# Reading a nanobody interface with a YubB ferredoxin-like protein

The target is a YubB ferredoxin-like domain-containing protein from the Terrabacteria group, possibly just one domain of it.

Target sequence: MGYYVRIEETASNFKIKKENFERGYEIVCDLNRHDYLKHGGKFGGDPTPKPADSKSCAGNPDVWFSWMPWNYDELCGNLVEVLEMVGFGVEFDDAGNISGLSYDDKTGCEETFLNALKPVIEEGSYLTWAGEEGGEWGMVF

The starting binder is a 113-residue nanobody: EVQLVESGGGVVQPGGSLRLSCVASRISIKFRDIAWYRQTPGNQRDWLATIDMYGNTDYADSVKGRFTVSRDNAKNTVYLQMNSLRPEDTALYYCRDEHSGYWGQGTLVTVSS

Here is the predicted structure of the unmutated complex.
């Protein structure tokens, strides 16, 4: 059960240049090393051993970012796939840059991933969010 | 805005077949669990089938062996192949994104004898 949030697309302006997609992907994969940022899963006790053939950089398969598989970094092959798995719809301009995001889903880890991506989000980008009870807030990059 | 749109419903004779489609927009279904339900007037929606992000499927006993759920991630579409249709399969059919809980608008299937 979760609280729903959405991006107000007409009140937002967002860009990640195509040349930074690989750097962005590396950033969000590296994020999976940081269990202290995760709120999903089973906490405490002895961790389940990671499968021997896993290439994920996660240390503990029993914890995960909300709504994400623990090993998203091995399931996704690029930045766009990670964004889609978080729950974003991704829009592209004619040059192949990410030129917009849509979201209309339960709140979870979207803010954590967007904050990590600040180094590759074009300065001055902003997203306007709305909650299911009518509240609005913004993220500025 | 995020939408799920069902299509492919229609009128078919008993024993016939139909294929329903569920096309998503503004989200990718690639990483979503998608399910099919159906509803008759005055009743709750009944779960029929689910396909998870890995392609694993599960079915209600009432449709197992007759219905097949599948996905085509490149088309952002989930299908329900319905074979050996019976008059009791007459219903409004819905797809649902099991994570968000959002429903499509439904497509009507009528199996008339």
């Amino acid at each position: 059960m979760g609280y729903y949030v959405r991006i107000e697309e007409t009140a937002s302006n967002f860009k990640i240049k195509k040349e930074n997609f690989e750097r962005g992907y590396e950033i969000v994969c590296d994020l999976n090393r940081h269990d202290y940022l995760k709120h999903g899963g089973k906490f405490g006790g002895d961790p389940t051993p990671k499968p021997a053939d896993s290439k994920s950089c996660a240390g503990n398969p029993d914890v995960w970012f909300s709504w994400m598989p623990w090993n998203y970094d091995e399931l996704c092959g690029n930045l766009v796939e990670v964004l889609e798995m978080v729950g974003f719809g991704v829009e592209f301009d004619d040059a192949g840059n990410i030129s917009g995001l849509s979201y209309d889903d339960k709140t979870g880890c979207e803010e954590t991933f967007l904050n990590a991506l600040k180094p590759v989000i074009e300065e001055g980008s902003y997203l306007t969010w709305a909650g299911e009870e009518g509240g609005e807030w913004g993220m500025v990059f | 805005e995020v939408q799920l749109v069902e299509s492919g419903g229609g009128v078919v004779q008993p024993g016939g077949s139909l294929r329903l489609s569920c096309v998503a927009s503004r989200i990718s279904i690639k990483f979503r669990d998608i399910a099919w339900y159906r509803q008759t007037p005055g009743n709750q929606r009944d779960w029929l089938a689910t396909i998870d992000m890995y392609g694993n499927t599960d079915y209600a006993d009432s449709v197992k062996g007759r219905f097949t759920v599948s996905r085509d991630n490149a088309k952002n579409t989930v299908y329900l192949q319905m074979n050996s249709l019976r008059p009791e399969d007459t219903a409004l059919y819905y797809c649902r994104d099991e994570h968000s809980g959002y429903w499509g608008q439904g497509t009507l299937v009528t199996v008339s004898s």

The site on the target spans helical residues such as Glu81, Glu84 and Met85, strand residues Tyr4, Asp104 and Asp105, and loop residues including Glu9 and Trp67. The nanobody approaches it with its three binding loops, CDR1, CDR2 and CDR3.

Every structure and binding outcome here is computed, not measured. Each mutant is built on the running best and compared with it. Swaps are always in the binder, and numbering is sequential along each chain rather than following an antibody scheme.

## p.Tyr102Asn

Problem: Is p.Tyr102Asn predicted to bind more tightly or loosely than the starting design?

Solution: More loosely. In CDR3, Tyr102 rests against target Tyr4 and Asp104 and hydrogen-bonds to the latter. The shorter asparagine may not reach them, and the mutant has no reliable pose.

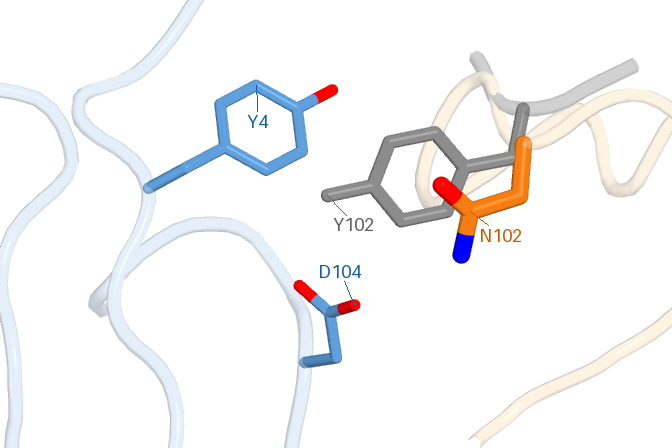
p.Tyr102Asn near target Tyr4 and Asp104, with the old side chain gray, the new one orange and target residues blue. Only one of the repeated predictions is pictured each time, with dashes for its possible hydrogen bonds; the discussion ignores those that don't recur across predictions.

## p.Arg26Leu and p.Tyr102Asp

Problem: Where does this mutant stand against the running best in predicted binding?

Solution: Far behind, with its placement uncertain. Leucine cannot reproduce the salt bridges from CDR1's Arg26 to target Glu9 and Glu91, while aspartate would bring negative charge toward target Asp104. Either could hurt.

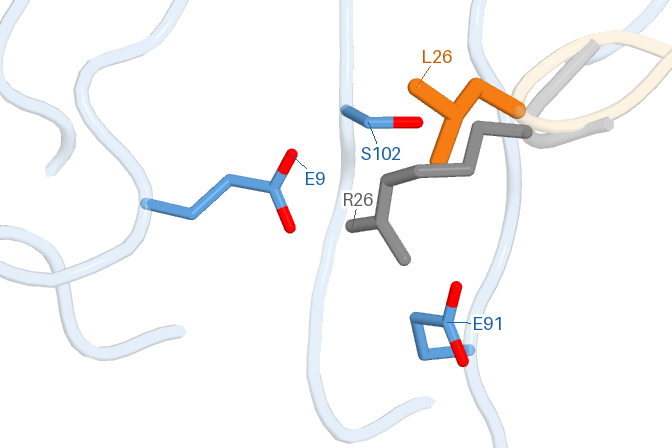
p.Arg26Leu overlaid on the earlier pose, with target Glu9, Glu91 and Ser102.

## p.Arg32Phe and p.Tyr102Leu

Problem: Do these swaps improve or worsen predicted binding?

Solution: They worsen it greatly, leaving no convincing pose. CDR1's Arg32 forms a salt bridge with target Asp105, and Tyr102 hydrogen-bonds to target Asp104. Both hydrophobic replacements lack the polar groups those contacts need.

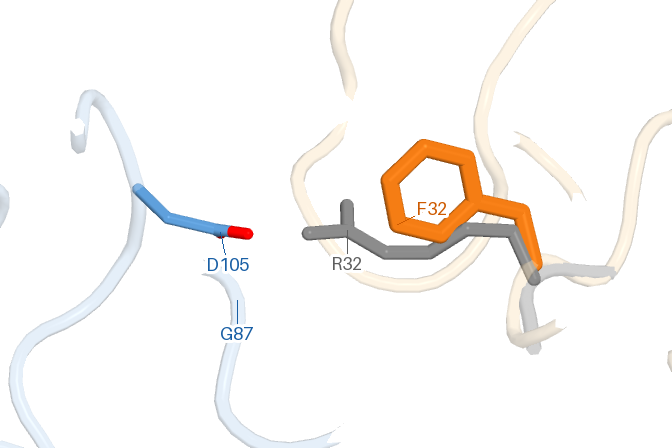
p.Arg32Phe overlaid on the earlier pose, with target Gly87 and Asp105.

## p.His99Arg and p.Tyr102Arg

Problem: Is this mutant predicted to be a tighter or looser binder?

Solution: Tighter, and it becomes the running best. CDR3's His99 touches target Trp67 and hydrogen-bonds to Asp105 and, through a backbone bond, Lys106. Arg99 keeps these partners, makes a salt bridge with Asp105 and adds hydrogen bonds to the target backbone at Met85 and Val86.

Arg102 trades tyrosine's packing and hydrogen bond for a salt bridge with target Asp104. Long, positive side chains appear to suit these neighboring aspartates, though the two swaps' contributions cannot be separated.

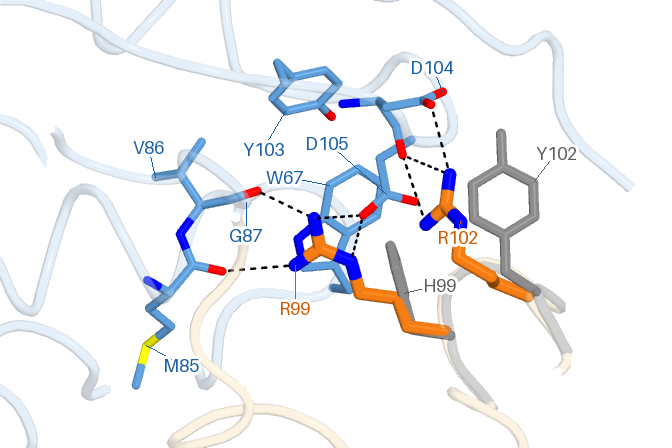
p.His99Arg and p.Tyr102Arg with target Trp67, Met85, Val86, Asp104 and Asp105.

## p.Arg26His, p.Phe31Ile and p.Arg99Tyr

Problem: Where do these swaps leave predicted binding relative to the running best?

Solution: Far behind, without a dependable pose. Both arginines give way to side chains poorly suited to salt bridges. Isoleucine also shrinks CDR1's Phe31, which lies against target Cys76, Glu81, Glu84 and Met85. No single swap can be blamed.

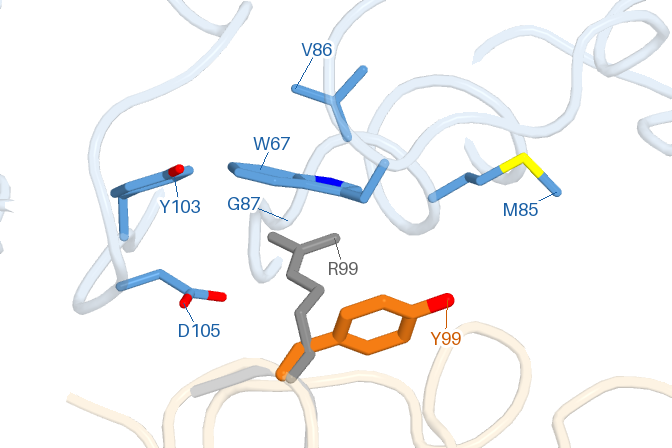
p.Arg99Tyr overlaid on the earlier pose, with target Trp67, Met85, Val86 and Asp105.

## p.Arg32Lys, p.Arg99Glu and p.Gly101Asn

Problem: Does this combination help or harm predicted binding?

Solution: It harms it badly, and the pose is uncertain. Lysine preserves the charge at 32, but Glu99 would face target Asp105 with a like charge, a plausible problem. Asparagine also adds bulk where CDR3's Gly101 only grazes target Tyr4.

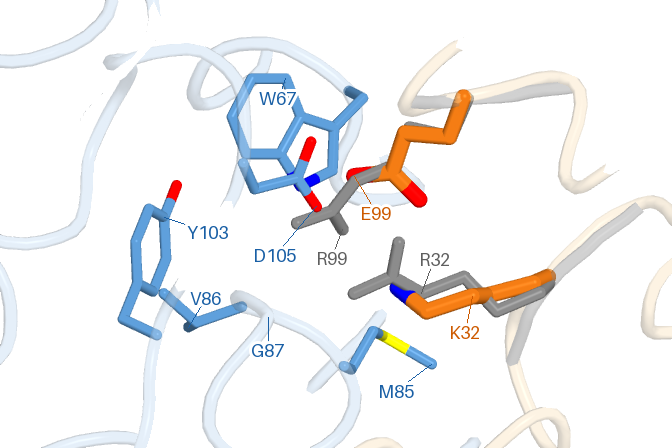
p.Arg99Glu and p.Arg32Lys overlaid on the earlier pose, with target Trp67, Met85 and Asp105.

## p.Arg32Thr

Problem: Is the p.Arg32Thr mutant expected to bind more tightly or loosely?

Solution: Much more loosely, with no trustworthy pose. Short, neutral threonine cannot replace the salt bridge to target Asp105. Because this swap stands alone, it shows that the prediction depends heavily on Arg32.

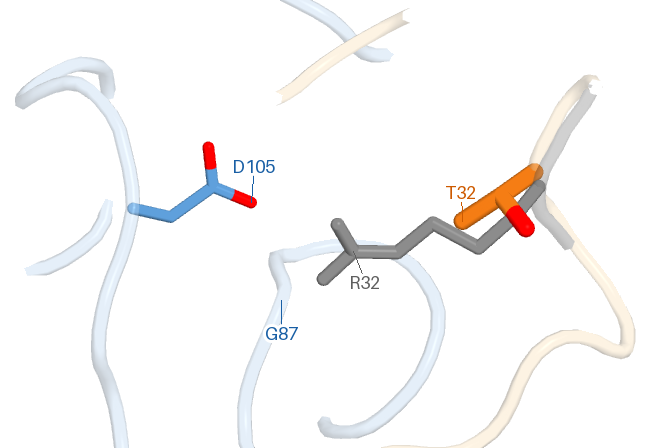
p.Arg32Thr near target Gly87 and Asp105.

## p.Phe31Glu

Problem: Where does p.Phe31Glu stand in predicted binding?

Solution: Far behind the running best, with no settled placement. Glutamate removes the ring lying against target Cys76 and Met85 and would put an acid beside target Glu81 and Glu84. Lost packing and repulsion probably both contribute.

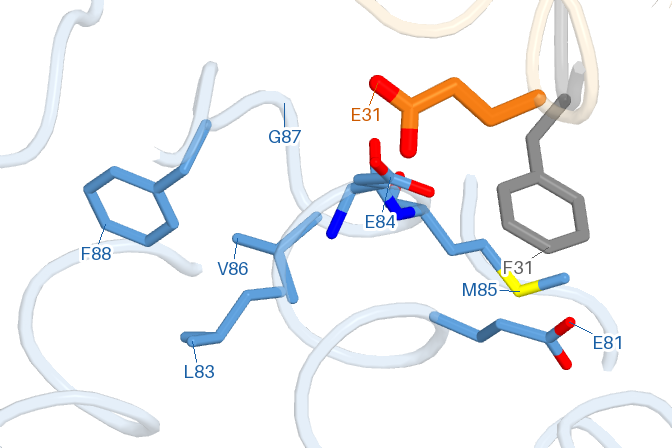
p.Phe31Glu overlaid on the earlier pose, with target Glu81, Glu84, Met85 and Phe88.

## p.Ser28Thr, p.Arg32Asn and p.Ser100Asn

Problem: Do these swaps improve or worsen modelled binding?

Solution: They worsen it sharply, and no clear pose emerges. CDR1's Ser28 touches target Glu84, and CDR3's Ser100 makes a backbone hydrogen bond to target Tyr4. Their replacements are modest, so losing Arg32's salt bridge is the likeliest cause.

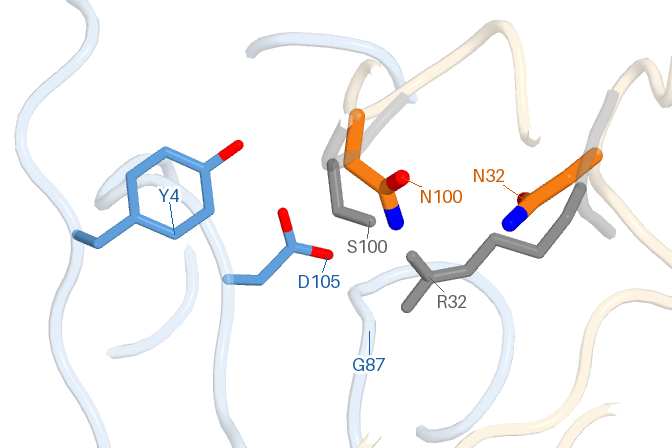
p.Ser100Asn and p.Arg32Asn near target Tyr4, Gly87 and Asp105.

## p.Ser28His and p.Phe31Lys

Problem: Is this mutant a tighter or looser binder in the model?

Solution: Far looser, with an unreliable pose. Lysine might complement the target's glutamates, but it lacks Phe31's broad packing face. Histidine could also crowd target Glu84, so the cause remains open.

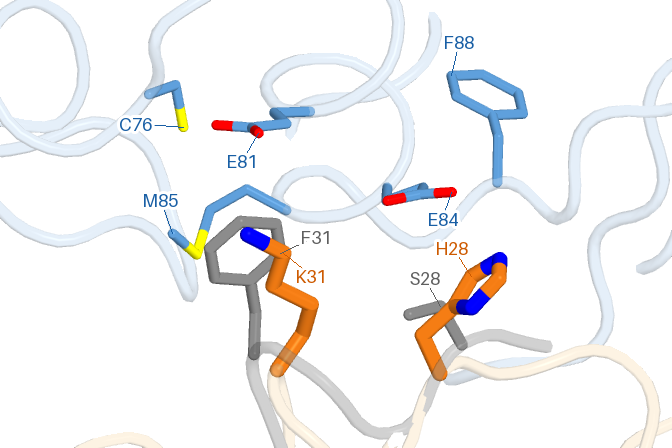
p.Phe31Lys and p.Ser28His near target Cys76, Glu81, Glu84 and Met85.

## p.Arg32Trp and p.Gly101Arg

Problem: How does this mutant compare with the running best in predicted binding?

Solution: It falls far behind and cannot be placed confidently. Tryptophan gives up the salt bridge to target Asp105, and adding a positive charge at 101 apparently does not compensate.

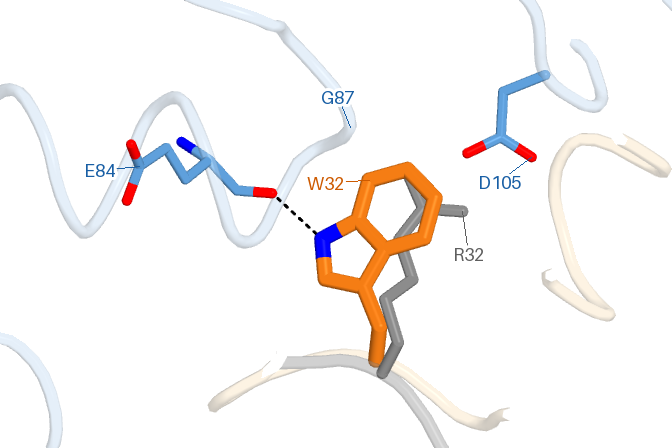
p.Arg32Trp near target Glu84, Gly87 and Asp105.

## p.Arg32Tyr and p.Tyr54Trp

Problem: Does this pair strengthen or weaken predicted binding?

Solution: It weakens it greatly, again without a credible pose. CDR2's Tyr54 only brushes target Pro69 and Leu75. Losing Arg32's charge could explain the result, leaving the effect of the larger ring at 54 unknown.

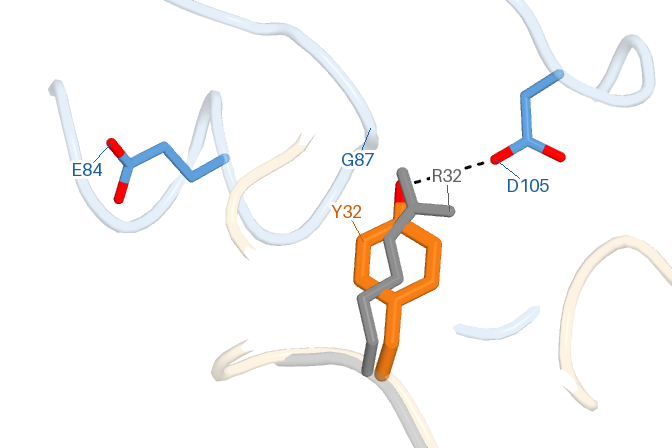
p.Arg32Tyr near target Glu84, Gly87 and Asp105.

## p.Phe31Trp

Problem: Is the p.Phe31Trp mutant predicted to bind more tightly or loosely?

Solution: More tightly, making it the running best. Tryptophan lies against the same target residues as phenylalanine: Cys76, Glu81, Glu84 and Met85. No new partner explains the gain, but the larger ring may cover this patch more fully.

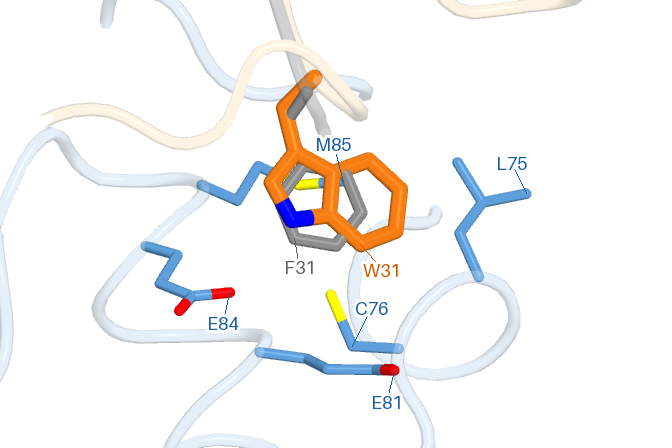
p.Phe31Trp with target Leu75, Cys76, Glu81, Glu84 and Met85.

## p.Ser28Asn and p.Ser100Asn

Problem: Where does this mutant stand against the running best in modelled binding?

Solution: Ahead, so both swaps are kept. Asn28 still touches target Glu84 and now hydrogen-bonds to it, as does Trp31. Asn100 retains the backbone bond to target Tyr4 and adds a hydrogen bond to Asp105. Asparagine's amide reaches farther than serine's hydroxyl, which may help at either position.

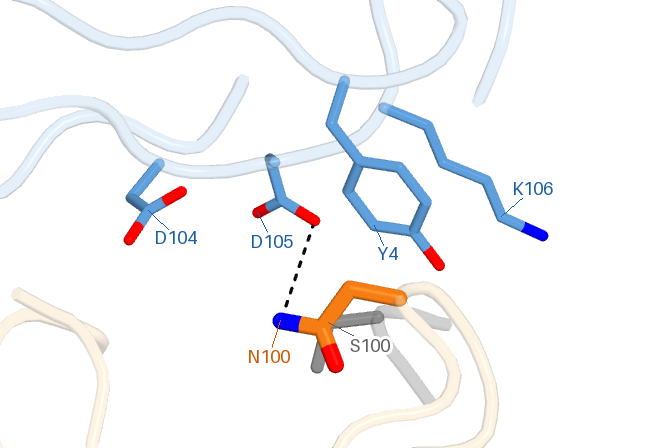
p.Ser100Asn with target Tyr4, Asp104, Asp105 and Lys106.

## p.Arg32Ser and p.Gly101Tyr

Problem: Do these swaps improve or worsen predicted binding?

Solution: They worsen it greatly. Tyr101 gains packing against target Lys106, but Ser32 makes no lasting contact in place of the Asp105 salt bridge. Arg99 also loses hydrogen bonds to target Tyr103 and the Val86 backbone, suggesting that the disruption spreads.

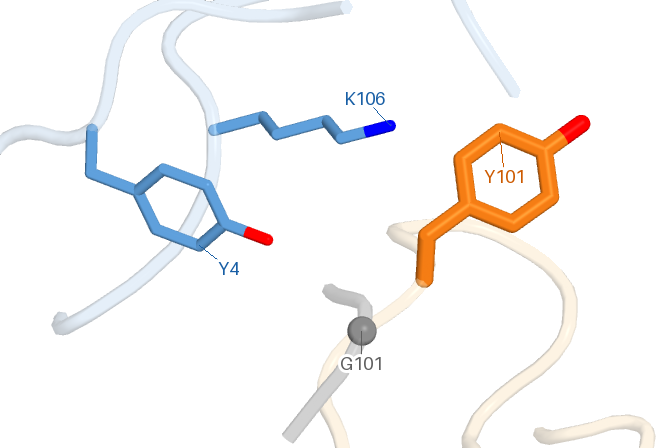
p.Gly101Tyr with target Tyr4 and Lys106.

## p.Asn100Ser and p.Arg102Tyr

Problem: Is this double reversion expected to bind more tightly or loosely?

Solution: More loosely. Ser100 keeps the backbone bond to target Tyr4 but drops the bond to Asp105. Tyr102 recovers its original contacts at the cost of the salt bridge to target Asp104, and binder Val2 stops touching that aspartate. The restored ring seems not to repay these losses.

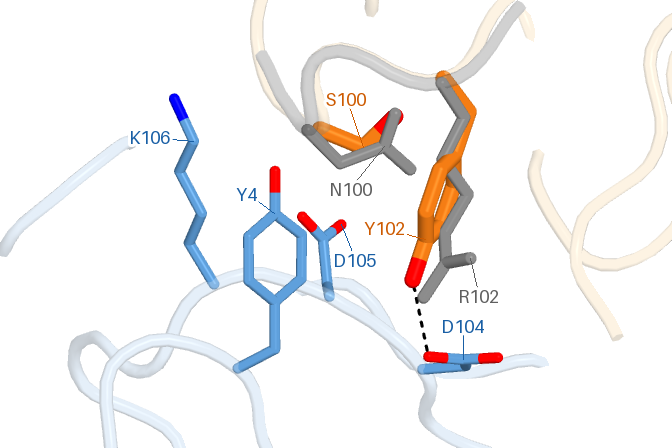
p.Asn100Ser and p.Arg102Tyr with target Tyr4, Asp104, Asp105 and Lys106.

## p.Trp31Leu

Problem: Where does p.Trp31Leu stand in predicted binding?

Solution: Far behind the running best. Leucine still touches target Glu84 and Met85, but loses Cys76, Glu81 and the hydrogen bond to Glu84. Binder Arg99 also loses its bond to the Met85 backbone, and Val2 its contact with target Asp104. Hydrophobicity alone appears insufficient here.

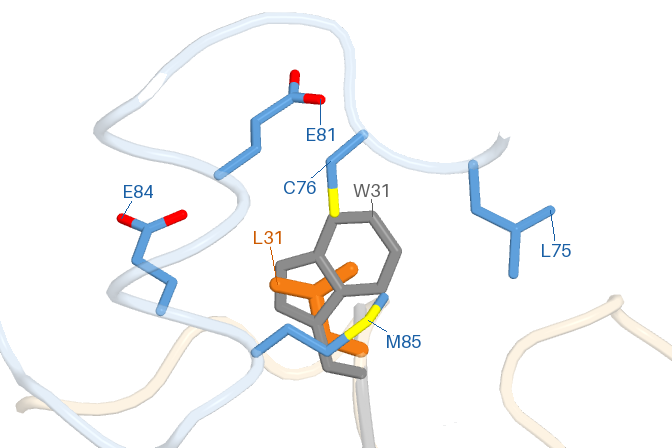
p.Trp31Leu with target Cys76, Glu81, Glu84 and Met85.

## p.Asp33Asn, p.Met53Leu and p.Glu98Leu

Problem: Does this combination improve or worsen predicted binding?

Solution: It improves it, and all three swaps are kept. Positions 33 in CDR1 and 98 in CDR3 make no persistent target contact before or after. In CDR2, Met53 rests on target Pro69, while Leu53 only skims Pro69 and Met85. These contacts do not explain the gain, although removing two negative charges may ease repulsion from an acidic site.

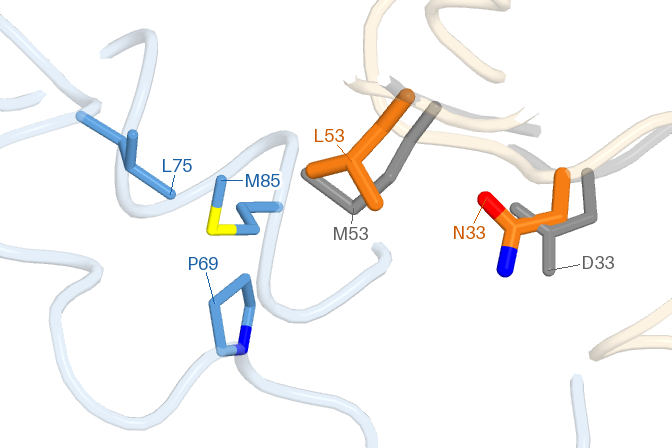
p.Met53Leu and p.Asp33Asn with target Pro69, Leu75 and Met85.

## The resulting design

That last mutant is the best overall, with a confidently modelled interface and far better predicted binding than the start. It carries p.Ser28Asn, p.Phe31Trp, p.Asp33Asn, p.Met53Leu, p.Glu98Leu, p.His99Arg, p.Ser100Asn and p.Tyr102Arg.

Final sequence: EVQLVESGGGVVQPGGSLRLSCVASRINIKWRNIAWYRQTPGNQRDWLATIDLYGNTDYADSVKGRFTVSRDNAKNTVYLQMNSLRPEDTALYYCRDLRNGRWGQGTLVTVSS

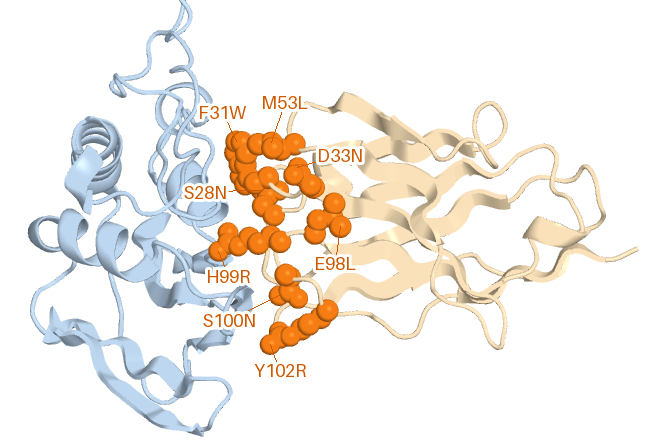
The final complex, with the target pale blue, the binder pale orange and side chains that differ from the start as orange spheres.

## What this target wants from a binder

The predictions favor positive side chains facing the target's acids. Binder Arg32 and Arg99 pair with target Asp105, and Arg102 with Asp104. In CDR1, Arg26 and Lys30 pair with target Glu9 and Glu81, though neither is tested alone.

They also favor a large aromatic at binder position 31, with tryptophan the best tried, covering the target helix around Glu84 and Met85. Asparagines at 28 and 100, introduced together, supply hydrogen bonds to target Glu84 and Asp105. Fewer binder acids may help even without direct contact.

Avoid replacing Arg32, since every mutant that does so is predicted to bind far worse. The predictions likewise discourage smaller or charged side chains at 31, asparagine at 102, and probably any new acid facing the target's aspartates.